# Designing a nanobody against a stress-response A/B barrel protein

How do you cover a surface where greasy side chains sit beside polar and charged ones? Burying hydrocarbon is generally favorable, but a polar group stripped of its water needs a new partner. That is the problem posed by this site on a stress-response A/B barrel domain-containing protein.

The target sequence is: MSANLSASLRHVVLFAFKDAAGADEIDAIASDFATLKNAIPAVAGFEWGTNVSPEGLNQGFTHCFTLSFRSVEDRDAYLVHPEHQRFVSTLGGLLEKSLVIDYWAQEE

The starting nanobody is: QVQLQESGGGLVQAGGSLRLSCVASGRIFSDDVMVWFRQAPGKERKFVAAIYLGATSYAESVKGRFTISRDNAKNTVHLQMNSLKPEDTAVYYCHSWNLSTLTDYWGKGTQVTVSS

In silico complex, binder last:
Amino acid sequence: MSANLSASLRHVVLFAFKDAAGADEIDAIASDFATLKNAIPAVAGFEWGTNVSPEGLNQGFTHCFTLSFRSVEDRDAYLVHPEHQRFVSTLGGLLEKSLVIDYWAQEE
Amino acid sequence: QVQLQESGGGLVQAGGSLRLSCVASGRIFSDDVMVWFRQAPGKERKFVAAIYLGATSYAESVKGRFTISRDNAKNTVHLQMNSLKPEDTAVYYCHSWNLSTLTDYWGKGTQVTVSS
């Protein structure tokens, strides 16, 4: 699948939700996040999932979203994009915390 | 305590220019996404422009007329507004978004009125 061959910059986002956040609200956030790959040309790859690790080391984080970019410039364009700003405006009351790591993917 | 304070609004004739400033205090904002929004009476708040490091983004309705910039030494973001039109009339809000904590802050707004 393609765009990922040249898109080695990863932007990994973990969410932990407040106890008061309902399951339907959380599902809507995940679905909304997924729409950004189609709305923002800079996004070269997108996947997400929920924690299935049995070790109990997730520190309250339940959702992981991984985006791929071809360059730092594309990552920065994503961050300033109006659709990203709209998405972010929906998060503030529902998140307990977040964690973000950006890195260049290593082969293998 | 983090605060955002807008200035530079006012009354201007169509075709004129204004320069808005947003001064942040209480922390360094060099790594935040800084955004201008505007809200006309009875309308929803709408995106105008954003800046993160050297990257910028503009609403289509203001492209070519407005320029966002930041001065990290002064912890300040500017919006240069040229070729102003009556439809640019709104309260303009400064907004910062912290990428590490997903915490956001809003200024109180500054009124821009463009007369025909």

Each chain is numbered sequentially, not by an antibody scheme. The nanobody has three variable loops, CDR1 to CDR3, on a supporting framework. Each round mutates the best design so far, called the parent sequence. All structures and binding outcomes here are computed predictions, not measurements.

1. Does A50R+T101D+L102E compromise recognition of the target? Yes, predicted recognition suffers badly, and the parent sequence stays. In the starting binder, A50 in CDR2 rests against target V80, while in CDR3, T101 grazes target S98 and L102 lies against target F15 and S98. The variant cannot be docked reliably. Placing charges near hydrophobic surface is a plausible cause, but the three mutations cannot be judged separately.

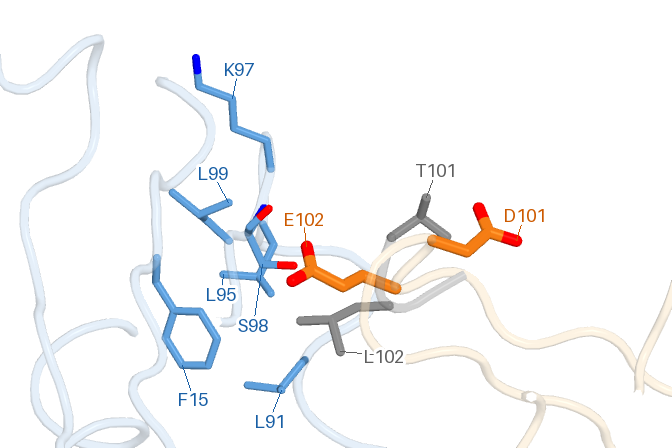
L102E and T101D are overlaid on the parent pose near target F15, L95 and S98, with old side chains gray, new ones orange and target residues blue. Each close-up shows one of several predicted models, with close polar atoms joined by dashes; only those that persist from model to model count as bonds in the text.

2. Would L102R hurt how this binder sticks to the target? Yes, it is predicted to hurt a great deal, and it is dropped. Replacing the leucine that meets target F15 and S98 is enough to leave no dependable model of the complex. Arginine is longer and charged, and probably makes a poor neighbor here for a surface that leucine covers.

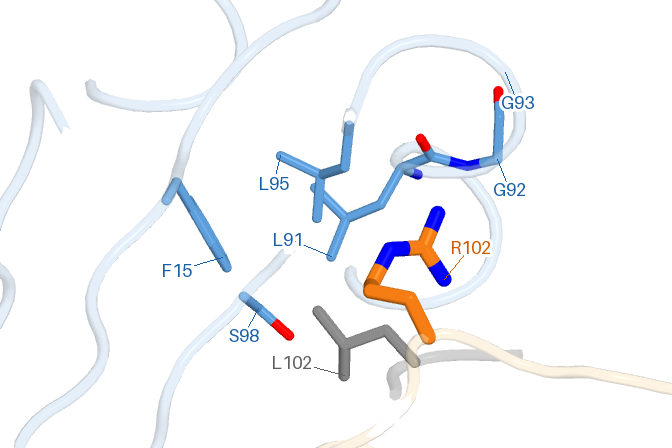
L102R is shown with target F15, L91, L95 and S98.

3. Might A50F make this a weaker binder? Yes, a far weaker one by prediction, so alanine stays. Its lone methyl group touches V80 on the target's helix, whereas with phenylalanine no convincing binding arrangement emerges. Both side chains are hydrophobic, so the likely trouble is a lack of room for the ring.

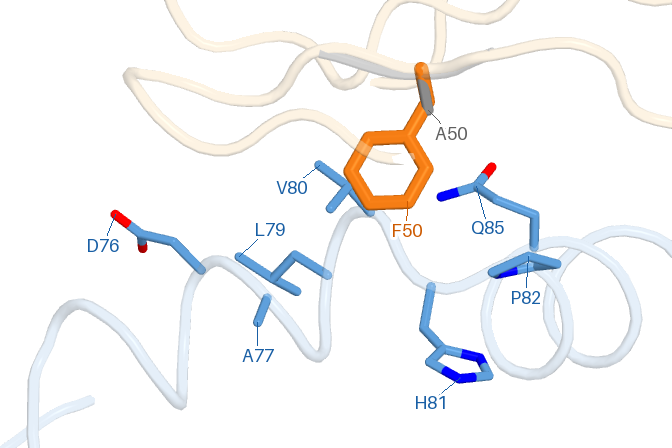
A50F is overlaid on the parent pose beside target L79, V80, P82 and Q85.

4. Does V33Y bring about stronger binding than the parent sequence offers? No, modelled binding weakens sharply, and the mutation is discarded. V33 in CDR1 only brushes target L79, V80 and Q85, yet the tyrosine variant cannot be placed with any certainty. A loose contact may leave some space without leaving enough for a rigid aromatic ring.

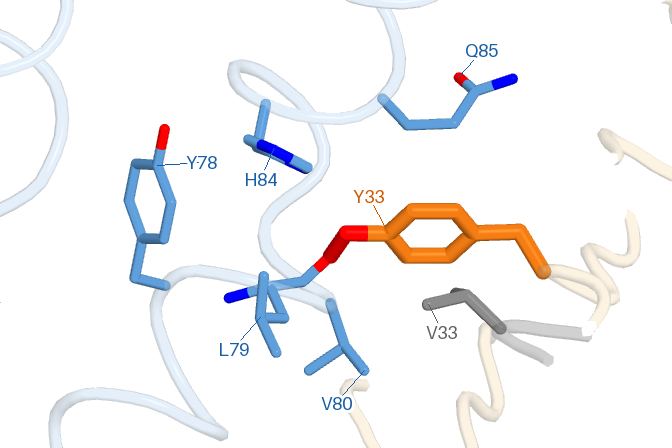
V33Y is shown with target L79, V80, H84 and Q85.

5. If we introduce V33S+A50L+L102T, should we expect the binder to improve? No, expect a steep decline, which leaves the parent sequence in place. Small polar residues replace the valine near target L79 and the leucine on target F15, while the side chain facing target V80 grows. No trustworthy complex results. Lost hydrophobic contact, crowding at binder position 50, or both could be responsible.

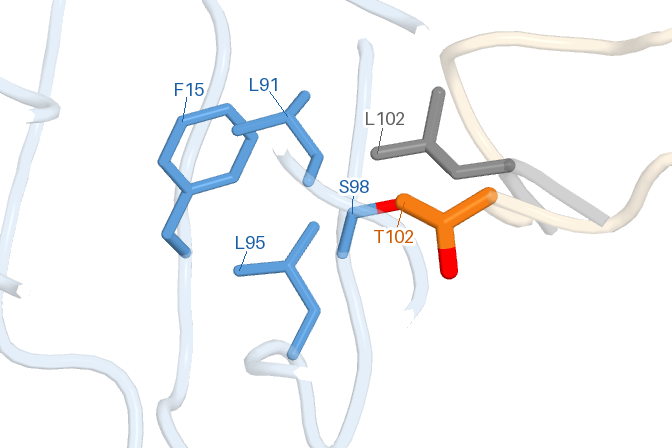
L102T is overlaid on the parent pose near target F15, L91, L95 and S98.

6. Does S57R+L99F+S100D compromise recognition of the target? Yes, severely in the prediction, and none of it is kept. In the parent, S57 in CDR2 hydrogen-bonds to the backbone of target V80, while in CDR3, L99 leans on target L79 and S100 skims target S98. All three replacements are larger and two are charged, so they may not fit, but there is no reliable structure to check.

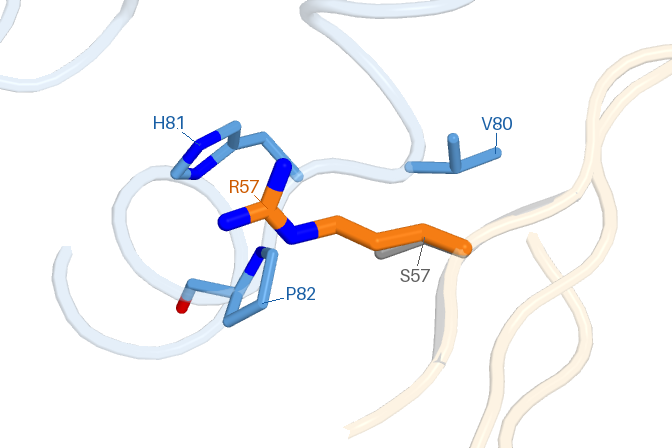
S57R is overlaid on the parent pose beside target V80, H81 and P82.

7. Would S57G+L99D hurt how this binder sticks? No, it is actually predicted to help, and this becomes the parent sequence. Binder G57 gives up the hydrogen bond to target V80, and D99 trades leucine's packing for light contact with target H11, L79, S98 and V100. Elsewhere, binder L102 gains contact with target K97. CDR3 may settle more comfortably along the target's strand, but the contacts at the mutated positions do not explain the gain.

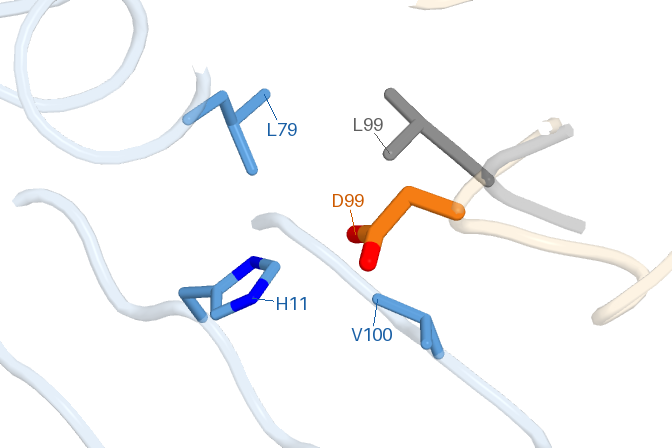
L99D is shown with target H11, L79 and V100.

8. Could Y52H+D99E+L102M make this a weaker binder? Yes, it is computed to be weaker, and it is set aside. The longer E99 reaches target H11 with a hydrogen bond and presses on target V100. However, H52 in CDR2 keeps only target L79 of tyrosine's two partners, losing D76, and M102 holds target L95 and S98 but loses K97. A new hydrogen bond does not guarantee a better design.

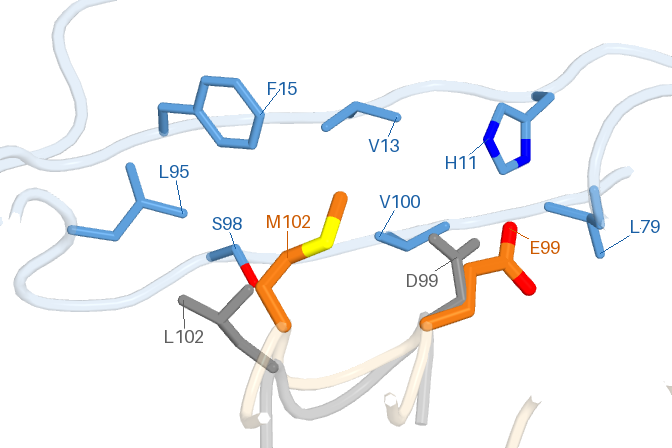
L102M and D99E are shown with target H11, L95, S98 and V100.

9. Does S100G+L102M bring about stronger binding? No, predicted binding roughly matches that of the parent sequence, which is retained. Binder position 100 touches the target only lightly as serine or glycine, and M102 again keeps target L95 and S98 while losing K97. Methionine, flexible and hydrophobic, appears to be a tolerable substitute for leucine.

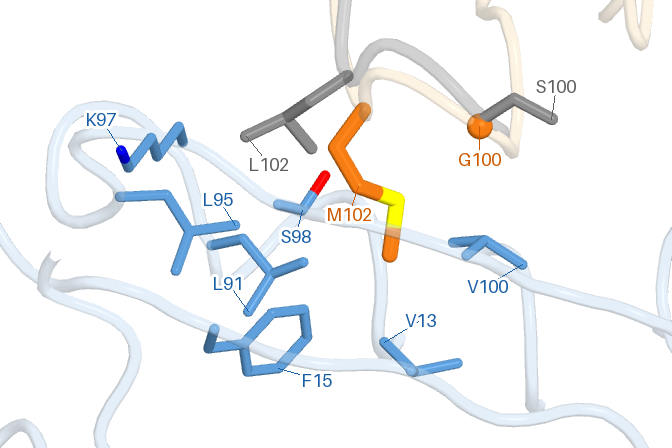
L102M and S100G are shown with target L95, K97, S98 and V100.

10. If we introduce D99E+S100A, should we expect an improvement? No, expect no meaningful change, so the parent sequence stands. Glancing contacts become closer ones: E99 hydrogen-bonds to target H11, both new residues form backbone hydrogen bonds with target S98, and A100 meets target V100. Perhaps these bonds only repay the cost of displacing water. With D99E and L102M each tolerated in other company, Y52H becomes the likeliest cause of the decline in round 8.

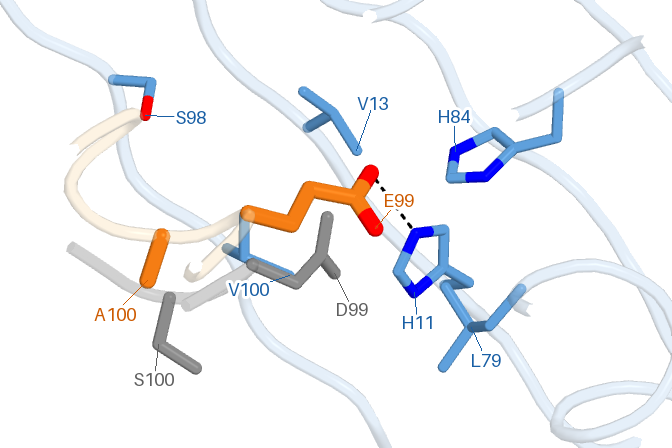
D99E and S100A are shown with target H11, S98 and V100.

11. Does V33L+V35S+T56M compromise recognition of the target? No, predicted recognition improves, and all three mutations are carried forward. In CDR1, L33 settles against target L79, which valine scarcely reaches, and S35 turns a faint contact with target Q85 into a hydrogen bond. Framework F37 gains packing on target Q85 and S89, while CDR3 contacts shift. M56 in CDR2, like threonine, merely grazes target V80. The CDR1 pair probably matters most, matching hydrocarbon to hydrocarbon and hydroxyl to amide, though no mutation is isolated.

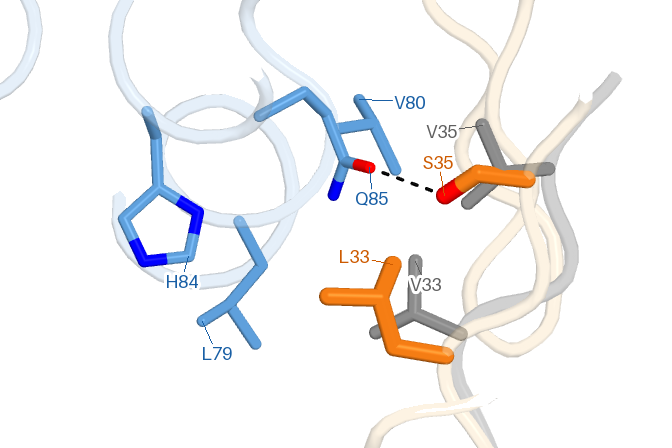
V33L and V35S are shown with target L79, V80, H84 and Q85.

12. Would L33D+S35T hurt how this binder sticks? Yes, it is predicted to hurt, and the pair is dropped. Both new residues hydrogen-bond to target Q85, but leucine's packing on target L79 disappears. Binder F37 also loses target Q85 and S89, and Y52 loses target D76. These losses, perhaps with the cost of burying a charge, seem to outweigh new CDR3 contacts with target S89 and L95.

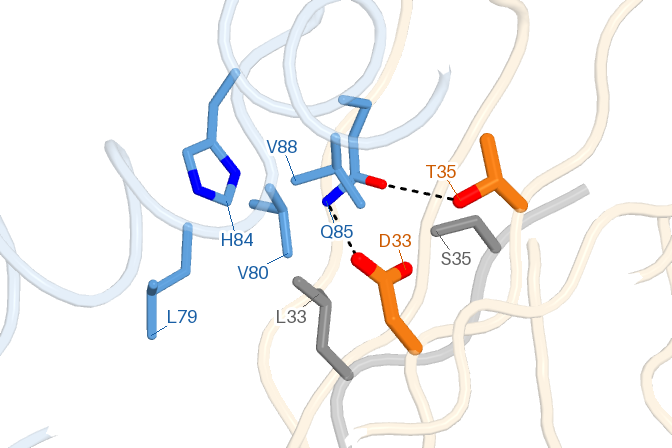
L33D and S35T are shown with target L79, Q85 and V88.

13. Might L33V+S35V+A55L make this a weaker binder? Yes, much weaker in the model, so the parent sequence remains. In CDR2, L55 adds target A77 to alanine's contacts with D76 and V80. The valines give up close contact with target L79 and serine's hydrogen bond to target Q85. The binder also shifts, moving its W97 from target L91 and L95 to H84 and Q85. Undoing the CDR1 mutations probably costs something, and the bulkier L55 may add to it.

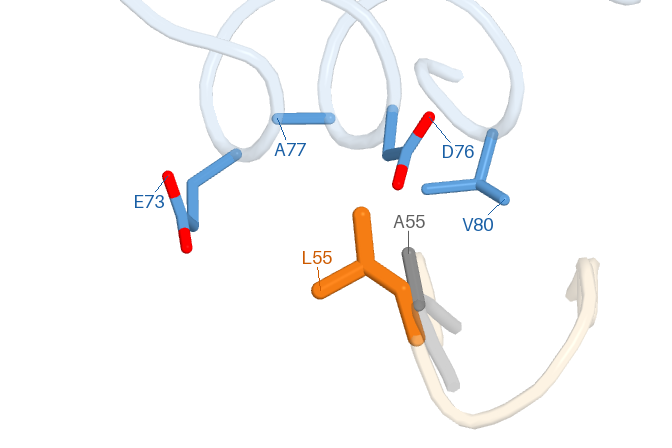
A55L is shown with target E73, D76, A77 and V80.

14. Does Y52V bring about stronger binding than the parent sequence offers? Yes, stronger binding is predicted, and valine is adopted. Though smaller, it keeps tyrosine's contacts with target D76 and L79 and adds V80. Binder L102 gains a backbone-to-backbone hydrogen bond with target S98, while framework W106 loses target S89. A compact, branched side chain may let the nanobody sit better against the helix.

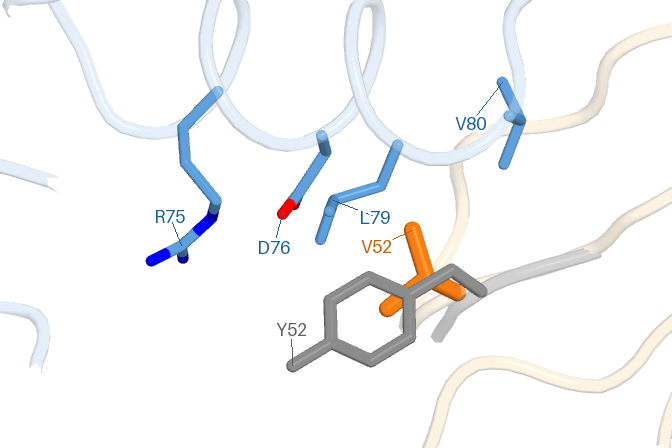
Y52V is shown with target R75, D76, L79 and V80.

15. If we introduce S35V+V52F+L102M, should we expect the binder to improve? No, expect a large decline, and the parent sequence is kept. V35 touches target Q85 but cannot replace serine's hydrogen bond, and binder F37 and A50 lose their packing there. F52 loses target V80. M102 lies against target S98 and L99 without the backbone hydrogen bond. All three are hydrophobic, yet each removes a specific interaction, and the losses may add up.

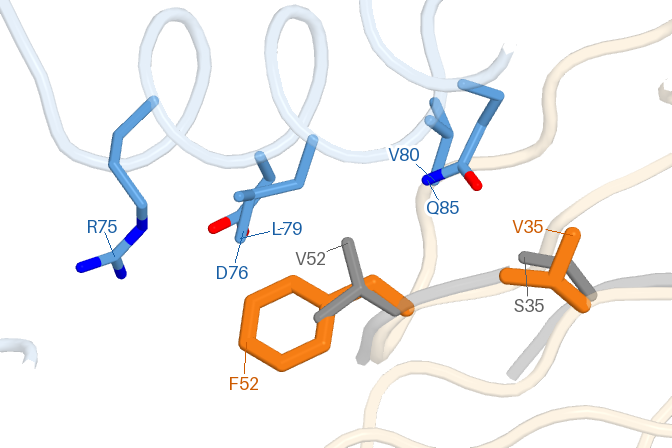
V52F and S35V are shown with target D76, L79, V80 and Q85.

16. Does D104Y compromise recognition of the target? No, modelled recognition improves, and the mutation is kept. D104 in CDR3 hardly reaches target G92, whereas tyrosine lies against target V88, and binder W106 regains target S89. The ring probably helps by covering a hydrophobic side chain that aspartate is poorly suited to.

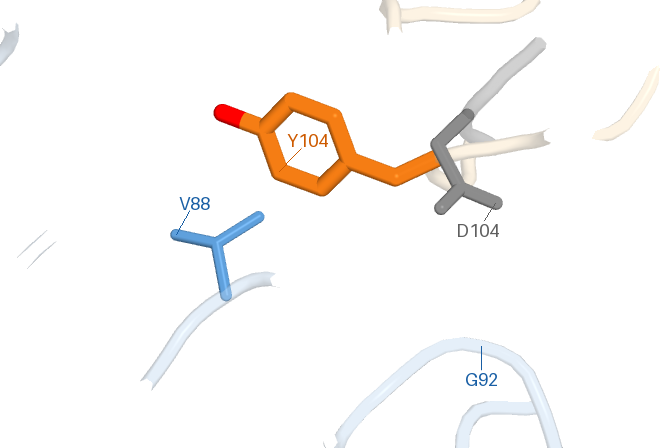
D104Y is shown with target V88 and G92.

The best design comes from round 16 and carries V33L+V35S+Y52V+T56M+S57G+L99D+D104Y. It is predicted to bind far better than the starting nanobody, with a confidently modelled interface.

Its sequence is: QVQLQESGGGLVQAGGSLRLSCVASGRIFSDDLMSWFRQAPGKERKFVAAIVLGAMGYAESVKGRFTISRDNAKNTVHLQMNSLKPEDTAVYYCHSWNDSTLTYYWGKGTQVTVSS

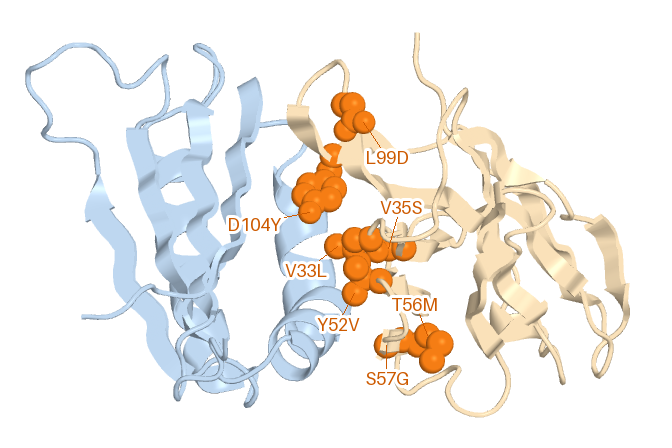
The final complex shows the target in pale blue and the binder in pale orange, with side chains that differ from the start as orange spheres.

Along the target's helical face, the predictions favor side chains of carefully matched size: leucine at binder position 33 against target L79, valine at 52 against target D76, L79 and V80, and alanines at 50 and 55 beside target V80. They favor a small hydrogen-bonding residue, binder S35, for target Q85, with framework F37 and F47 packed around it. Farther along, binder H95 and Y104 cover target V88, and binder W106 meets target S89.

At the target's strand, binder W97 and L102 carry the contact with target K97 and S98, and position 102 does best with a hydrophobic residue of about leucine's size. Binder G57 and D99 are favored as a pair, for reasons that remain unclear.

The clearest things to avoid in the binder, each tested alone, are tyrosine at 33, phenylalanine at 50 and arginine at 102. Combined mutations also argue against other large residues at 50, polar residues at 33 and a return to valine at 35. Overall, the predictions favor added hydrogen bonds only where the surrounding hydrophobic fit survives.